# A nanobody against a Clostridium LexA-type domain

The site on this target, a LexA repressor DNA-binding domain-containing protein from Clostridium, poses a problem of mixed chemistry. It is largely helical, with acidic and basic side chains interspersed among tyrosines and aliphatic residues. A binder has to cover the nonpolar surfaces while leaving the polar groups with suitable partners, whether protein or water.

The structures here are computer models and the outcomes are calculated, so every effect on binding is a prediction, not a measurement.

Target sequence: MEKPKLVETAHAILNYIDSYTLEYGYSPTIREIGKAIGLKSTAAVYKHIQRLIRDGYLYKNHTCPRTLVVNKNPNDLLRDFLYRNDFRYKVENSKIIIDLK

Starting nanobody sequence: QVQLQESGGGLVQPGGSLRLSCAASGSTIIGYEMGWYRQAPGKQRELVAAINVIGVTTYADSVKGRFTISRDNAKNTVYLQMNSLKPEDTAVYYCTADSYLLYLRYWGQGTQVTVSS

Predicted structure:
């Protein structure tokens, strides 16, 4: 599954969940997601969430509220750190090559 | 694809104020961390301010208390209010839209800010 194929709404939902969880230590609710991204229907938000879970972008850690988790493998976490800290890097043949600062 | 267009730059006296705007097109900014970078001649480009998708802000130490970043998702626009401007704030200011989930950063063309008597 290639990340550049995410539809705009799905991309916004994932970034919102990720940033919210980083700031507060727990995930947003379906209602909070809908408000943030401008979807009035909680059913529509839920449908996007279920699709993201099916496609492996999210999982629900528990049946309780606020347990949505964005799936990040170790490579995603490393690339996120490099990107957020303005490192130059490239990906070749399953390797990440980093220009040190 | 996100296209970013900065405006509001110009010449201002020390102690003055400017408000930069960054209008986005091609996509909504809702899912992006938005930011402002600046580059003075002969210097490296530096982060000035950023605002993430939930509204948390970050500022360079040199501008804290003087600059304010904000976002208006409904207008698809990001602002940088610059107060108490100093000659060292002279630079080209660039708007950015970042998605670390997609490993993408988009840049505007830049707007010149000059602080001089």
């Amino acid at each position: 599954m290639e990340k550049p194929k995410l539809v705009e709404t799905a991309h916004a939902i994932l970034n919102y969940i990720d940033s919210y969880t980083l700031e507060y230590g727990y995930s947003p609710t379906i209602r909070e997601i809908g408000k943030a991204i401008g979807l009035k229907s909680t059913a529509a938000v839920y449908k996007h969430i279920q699709r993201l879970i099916r496609d492996g972008y999210l999982y629900k850690n528990h049946t309780c509220p606020r347990t949505l988790v964005v799936n990040k493998n170790p490579n995603d976490l490393l690339r996120d750190f490099l990107y957020r800290n303005d490192f130059r890097y490239k990906v070749e043949n399953s390797k990440i090559i980093i220009d040190l600062k | 694809q996100v296209q970013l267009q900065e405006s509001g730059g110009g010449l201002v006296q020390p102690g003055g104020s400017l408000r930069l705007s960054c209008a986005a097109s091609g996509s909504t900014i809702i899912g992006y961390e938005m930011g402002w970078y600046r580059q003075a001649p002969g210097k490296q480009r530096e982060l000035v301010a950023a605002i993430n998708v939930i509204g948390v802000t970050t500022y360079a130490d040199s501008v804290k208390g003087r600059f304010t970043i904000s976002r208006d998702n409904a207008k698809n626009t990001v602002y940088l209010q610059m107060n108490s401007l100093k000659p060292e704030d002279t630079a080209v200011y660039y708007c950015t839209a970042d998605s670390y989930l997609l490993y993408l950063r988009y840049w505007g063309q830049g707007t010149q800010v000059t602080v001089s008597s």

Residues are numbered sequentially along each chain, without an antibody numbering scheme. In the starting model, the binder's CDR1 and CDR2 lie along the target helix that includes Glu8, His11, Asn15 and Glu23. CDR3 touches that helix too, and reaches a second helical stretch around target Arg79 and Tyr83. Each variant is built on and compared with the parent, meaning the best design so far. Edited positions always belong to the binder.

## The CDR2 edge and the far end of CDR3

Val56 to Ala, in CDR2, scores below the parent. The valine rests against target Glu23, and the alanine variant cannot be placed on the target with confidence. Losing the branched side chain may remove useful cover for the glutamate's nonpolar stem, though there is no dependable structure to confirm this. Val56 stays.

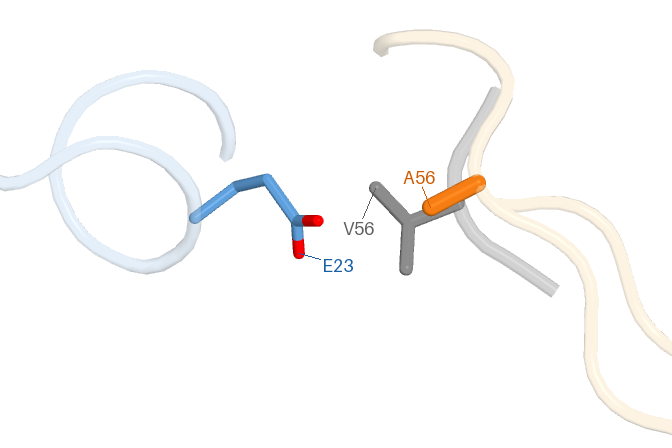
Val56 to Ala beside target Glu23, with the old side chain in gray, the new one in orange and the target in blue. These views use one predicted model apiece and draw its polar contacts as dashes; a bond that most other predictions lack is treated as absent in the text.

Tyr103 to Arg, in CDR3, comes out about level with the parent. The tyrosine hydrogen-bonds to target Asp76 and lies against Arg79. The arginine forms salt bridges with target Asp76 and Asp80, hydrogen-bonds to the Asp76 backbone and packs against Arg79 and Tyr83. It also brings a positive charge close to that of Arg79. This repulsion, together with the cost of stripping water from charged groups, plausibly cancels the gains. The edit is not kept.

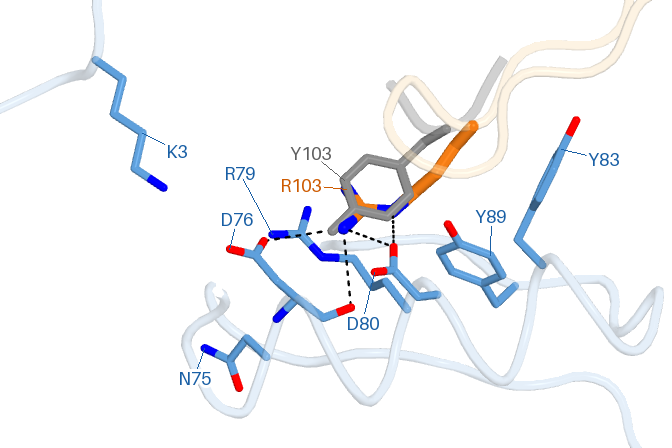
Tyr103 to Arg among target residues including Asp76, Arg79, Asp80 and Tyr83.

With Leu104 to Gly, also in CDR3, the design scores below the parent. The leucine's contact is a backbone hydrogen bond to target Tyr83, which glycine could in principle make too, yet the variant has no reliable pose. The side chain may help hold the loop in shape, whereas glycine allows many more backbone conformations. Leu104 is retained.

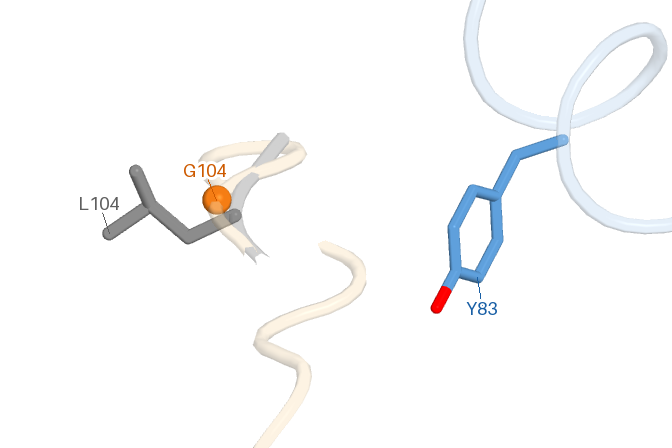
Leu104 to Gly next to target Tyr83.

## CDR1 along the first helix

Tyr32 to Trp leaves the score essentially where it was. Both side chains lie against target His11, and the larger indole finds no additional partner. Either aromatic ring seems able to cover the histidine, and the parent keeps its tyrosine.

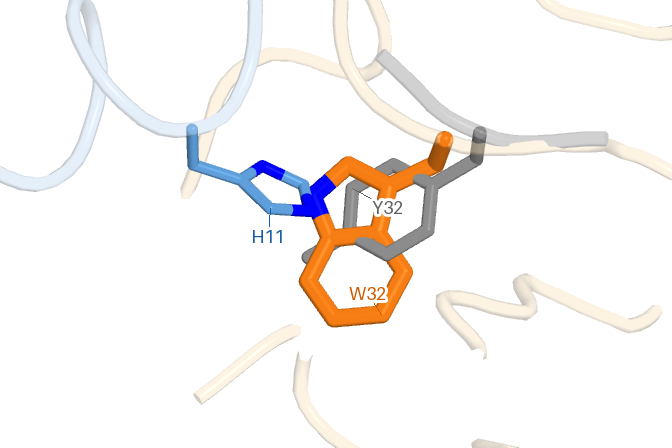
Tyr32 to Trp against target His11.

At the same position, Tyr32 to Asp scores far below the parent. The ring that covers target His11 gives way to a short, charged side chain, and the modeled docking becomes uncertain. Read alongside the tryptophan variant, this suggests that the position needs a broad, uncharged surface more than it needs tyrosine in particular. The edit is dropped.

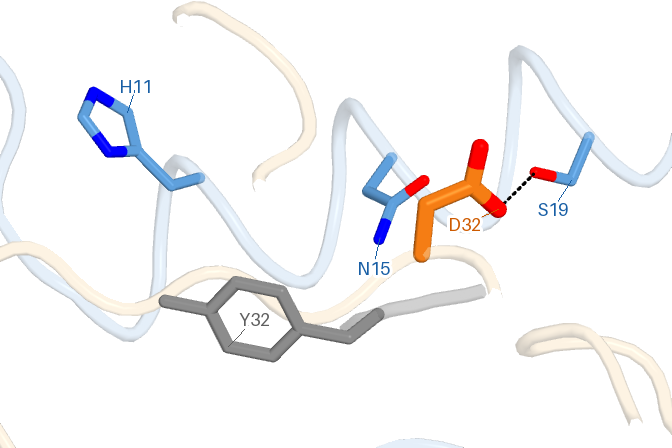
Tyr32 to Asp, with target His11, Asn15 and Ser19.

Ser27 to Thr and Gly31 to Asp, made together in CDR1, put the design far below the parent. In the parent, Ser27 hydrogen-bonds to target Glu8, and the Gly31 backbone to target Asn15. The variant settles into no trustworthy arrangement. Threonine preserves the hydroxyl but adds a branch, while aspartate introduces bulk and charge where the backbone approaches the helix. Either could be responsible, and neither is carried forward.

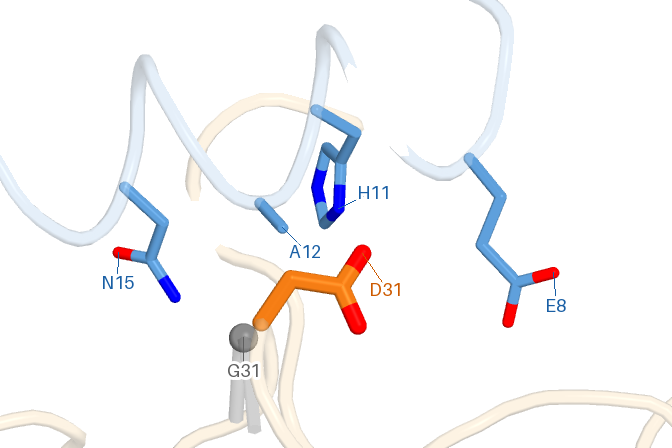
Gly31 to Asp, with target Glu8, His11, Ala12 and Asn15.

Thr28 to Asn scores about the same as the parent. The asparagine preserves the threonine's packing and backbone hydrogen bond with target Glu8, and adds a side-chain hydrogen bond to it. Elsewhere, binder Ile30 gains contact with target Ala12 and binder Val53 with target Tyr16, while binder Asp98 stops packing against target Tyr83. An extra hydrogen bond may be worth little when water can serve the same groups. The parent is unchanged.

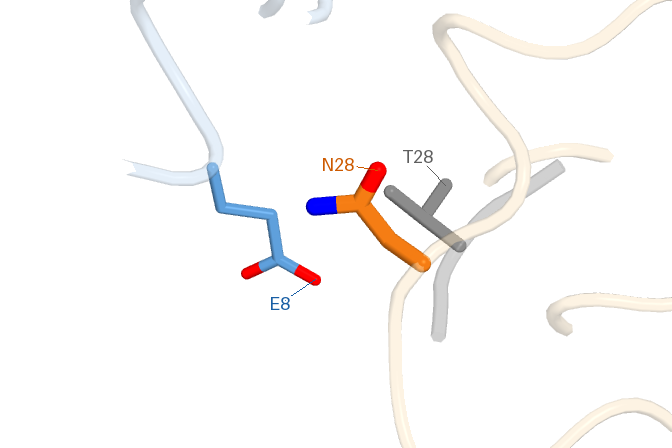
Thr28 to Asn beside target Glu8.

## CDR3 around Tyr83, and CDR1 at Glu8

Tyr103 to Trp scores above the parent. The tyrosine's hydrogen bond to target Asp76 disappears, but the indole spreads across target Asp76, Arg79, Asp80 and Tyr83. In CDR2, Ile54 also picks up target Tyr24. Arginine reaches the same residues without improving the score, so the benefit probably comes from a wide, neutral face that covers them without placing a charge beside Arg79. This variant becomes the parent.

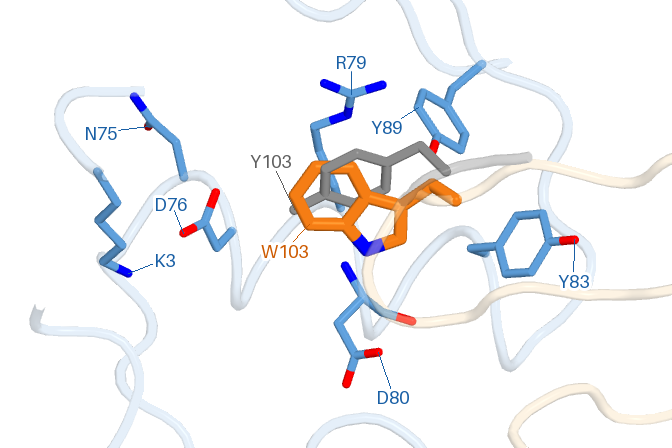
Tyr103 to Trp among target residues including Asp76, Arg79, Asp80 and Tyr83.

The CDR3 pair Tyr100 to Gln and Leu102 to Ser scores below the new parent. Tyr100 lies against target Tyr83 and Arg84, and glutamine keeps only Tyr83. Leu102 covers target His11, whereas serine has no persistent partner, although binder Leu101 now meets the histidine. Both edits trade a larger packing surface for a smaller polar one, which likely explains the decline without showing which matters more. Both are discarded.

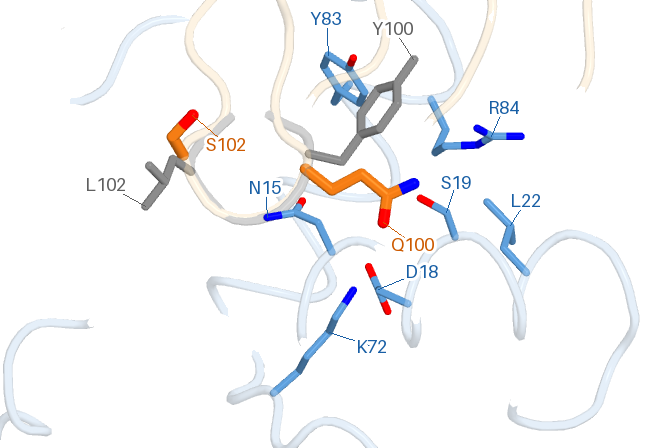
Tyr100 to Gln and Leu102 to Ser, with target residues including Asp18, Tyr83 and Arg84.

Combining Thr28 to Asn in CDR1 with Arg105 to Pro in CDR3 lifts the score above the parent's. Asn28 again adds a side-chain hydrogen bond to target Glu8. Arg105 only grazes target Tyr83 and Asp86, and proline makes no lasting contact, but the binder shifts on the target. Binder Glu33 now hydrogen-bonds to target Tyr83 and framework Gln44 to target Arg88, while binder Ile30 reaches target Ala12. The hydrogen bonds from binder Gly31 to target Asn15 and from binder Asp98 to target Tyr83 are lost, as is the packing of binder Ile54 on target Tyr24.

Proline restricts the backbone and could favor a different path for CDR3. However, it is never tried alone, and Asn28 is tried alone only on an earlier parent, so the gain belongs to the pair. Both edits pass into the next parent.

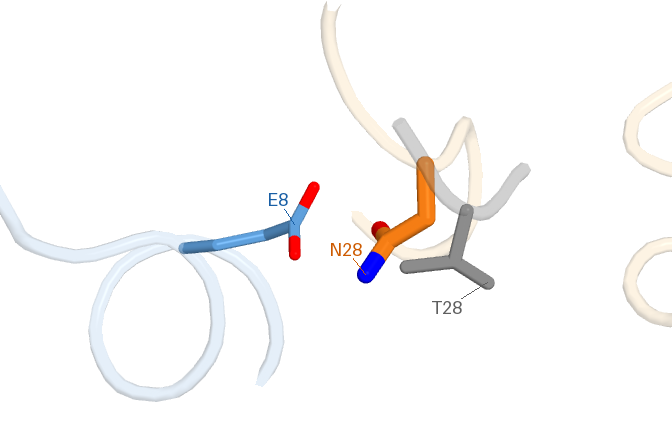
Thr28 to Asn at target Glu8, in the variant that also carries Arg105 to Pro.

## CDR3 from the target's strands to its helices

Trp103 to Phe scores far below the parent. In the shifted pose, the tryptophan sits among target Lys3, Asn75, Leu78, Arg79, Val91 and Ile96, and its backbone hydrogen-bonds to target Tyr89. Phenylalanine preserves that bond and the contacts with Val91 and Ile96 on the strands, but loses the rest. Binder Tyr100 also loses a backbone hydrogen bond to target Lys3. A single ring appears too small to span the space between strands and helix, so Trp103 stays.

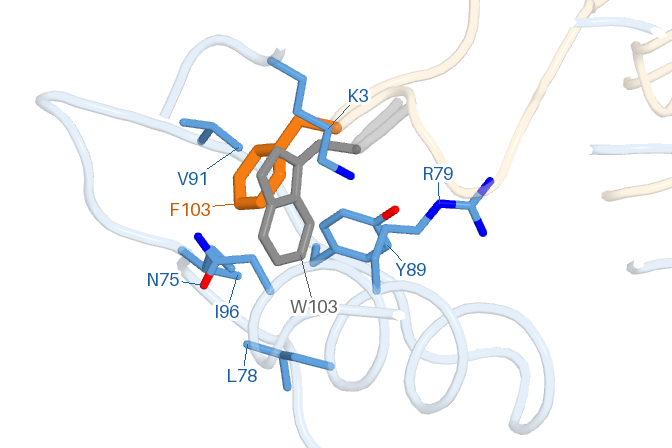
Trp103 to Phe, with target residues including Asn75, Leu78, Arg79, Tyr89, Val91 and Ile96.

Ser99 to Asp also lands far below the parent. The serine links both helical regions, hydrogen-bonding to target Asn15 and, through its backbone, to target Arg79. With aspartate, no convincing pose emerges. A nearby arginine might seem to invite an acid, but a carboxylate is bulkier than a hydroxyl, costs more to bury and cannot donate a hydrogen bond. Any of these could matter, and the serine is kept.

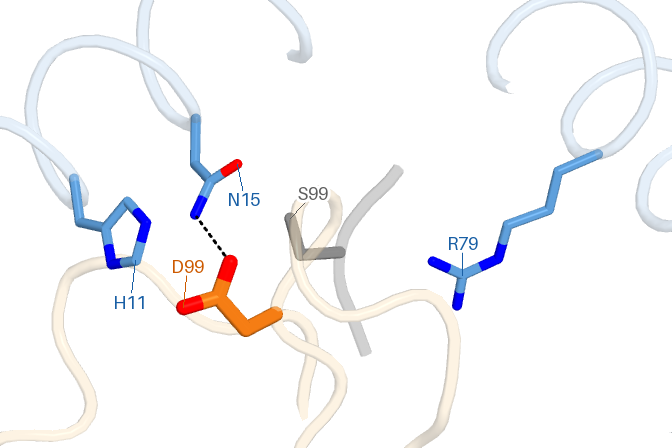
Ser99 to Asp, with target His11, Asn15 and Arg79.

Next door, Asp98 to Tyr scores above the parent. The aspartate forms a salt bridge with target Arg79. Tyrosine gives this up, but hydrogen-bonds to the backbone of target Arg79 and Asp80 and to the Asp80 side chain, and lays its ring against target Tyr83.

The surrounding contacts rearrange too. Binder Glu33 gains a salt bridge with target Arg84, and binder Ser99 a hydrogen bond to target His11. Binder Tyr100 takes over backbone hydrogen bonding to target Arg79 from binder Ser99 and Leu102, and releases target Lys3. A ring tipped with a hydroxyl seems to suit this spot because it offers packing and polar bonding at once. Tyr98 joins the parent.

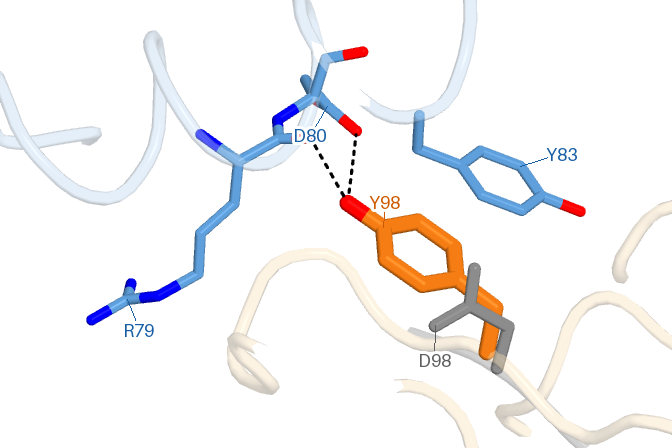
Asp98 to Tyr beside target Arg79, Asp80 and Tyr83.

On this parent, Leu104 to Gly drops the score far below. The leucine now packs against target Tyr89 and Val91, while glycine merely brushes target Arg79. Binder Tyr37 and Leu101 gain contacts with target Tyr83 and Leu14, respectively, but binder Glu33 loses its hydrogen bond to Tyr83 and binder Tyr98 its bonds to the target backbone. As in the earlier glycine variant, the leucine may be steadying the loop, and here it also covers nonpolar target surface. It remains in place.

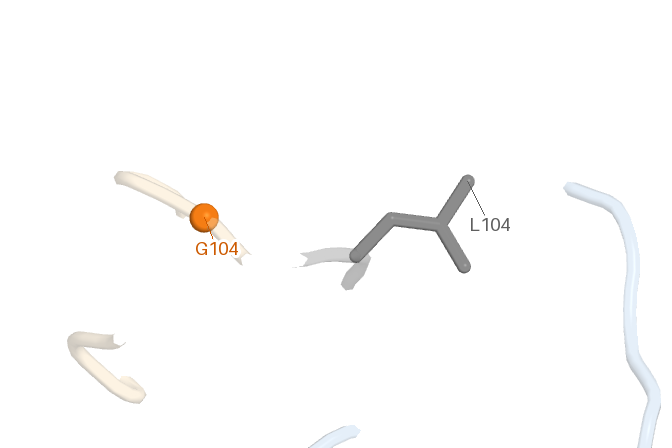
Leu104 to Gly, with the old binder laid onto the new pose and no target residue close enough to be drawn.

Leu101 to Trp scores below the parent. The leucine lightly touches target Leu6, His11, Leu14, Asn15, Tyr57, Asp76 and Arg79. Tryptophan hydrogen-bonds to His11 and packs against it and Asn15, and binder Gly31 regains its bond to Asn15. However, binder Tyr32 and Ser99 lose their contacts with His11, and binder Ile30 leaves target Ala12. The indole seems to win its contacts by displacing its neighbors, so the edit is not adopted.

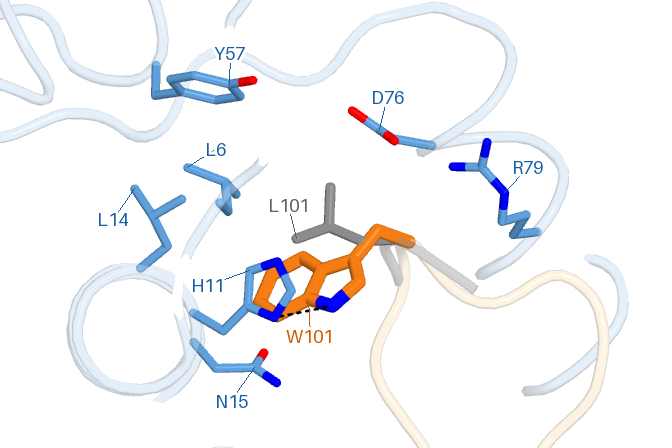
Leu101 to Trp, with target residues including His11, Leu14, Asn15 and Arg79.

With Tyr100 to Lys, the score falls far below the parent's. The tyrosine packs against target Asp18, Val70, Lys72 and Asp76, and its backbone hydrogen-bonds to target Arg79. Lysine makes a salt bridge with Asp18 and touches target Asp80, but gives up the tyrosine's packing and sits near the like charge of Lys72. Despite some new contacts elsewhere, binder Glu33 loses its hydrogen bond to target Tyr83, and binder Tyr98 its bonds to the target backbone. The salt bridge apparently cannot make up for the ring, a reading consistent with the earlier glutamine pair. Tyr100 is kept.

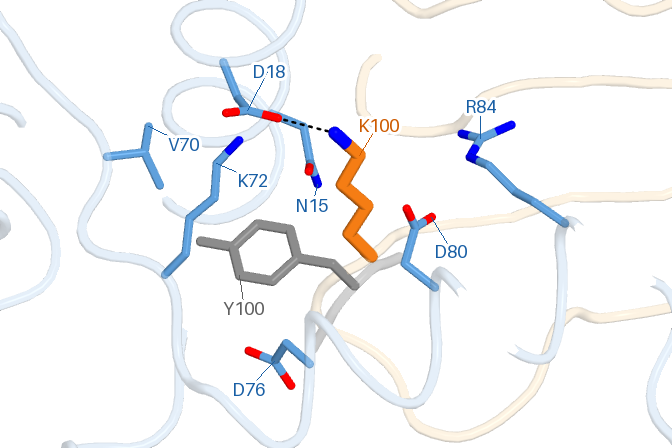
Tyr100 to Lys, with target residues including Asp18, Val70, Lys72, Asp76 and Asp80.

## The whole interface

The best design carries Thr28 to Asn, Asp98 to Tyr, Tyr103 to Trp and Arg105 to Pro. It scores far above the starting nanobody, and its interface is predicted with confidence.

Final nanobody sequence: QVQLQESGGGLVQPGGSLRLSCAASGSNIIGYEMGWYRQAPGKQRELVAAINVIGVTTYADSVKGRFTISRDNAKNTVYLQMNSLKPEDTAVYYCTAYSYLLWLPYWGQGTQVTVSS

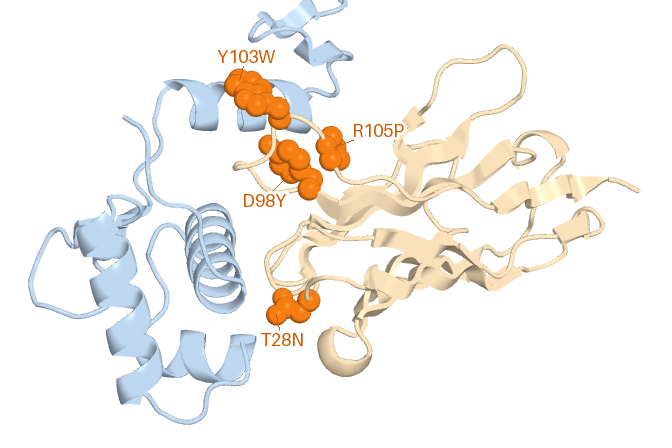
The final complex, with the target in pale blue, the binder in pale orange and the side chains that differ from the start as orange spheres.

The predictions favor a CDR3 built around large, uncharged side chains. Binder position 103 needs the reach of tryptophan to span target Leu78, Arg79, Val91 and Ile96, with Leu104 beside it covering target Tyr89 and Val91. Tyrosine suits position 98, against target Asp80 and Tyr83, and position 100, among target Asp18, Val70 and Lys72. The models prefer a small, neutral serine at 99 and leucine over tryptophan at 101. Pro105 is supported only in combination with Asn28.

Along the first helix, the favored binder has an aromatic residue at 32 over target His11 and valine at 56 against target Glu23. Its Ser27 and Asn28 hydrogen-bond to target Glu8, and its Ile30, Val53 and Ile54 pack along the helix, while its Glu33 reaches across to target Tyr83 and Arg84.

The predictions argue against shrinking binder positions 56, 103 or 104, against aspartate at 32 or 99, and against pairing Thr27 with Asp31. They also give no reward for trading a ring for a salt bridge at 100 or 103, where the target's acids have basic neighbors. At this site they favor neutral side chains that fill the available space without crowding the residues beside them.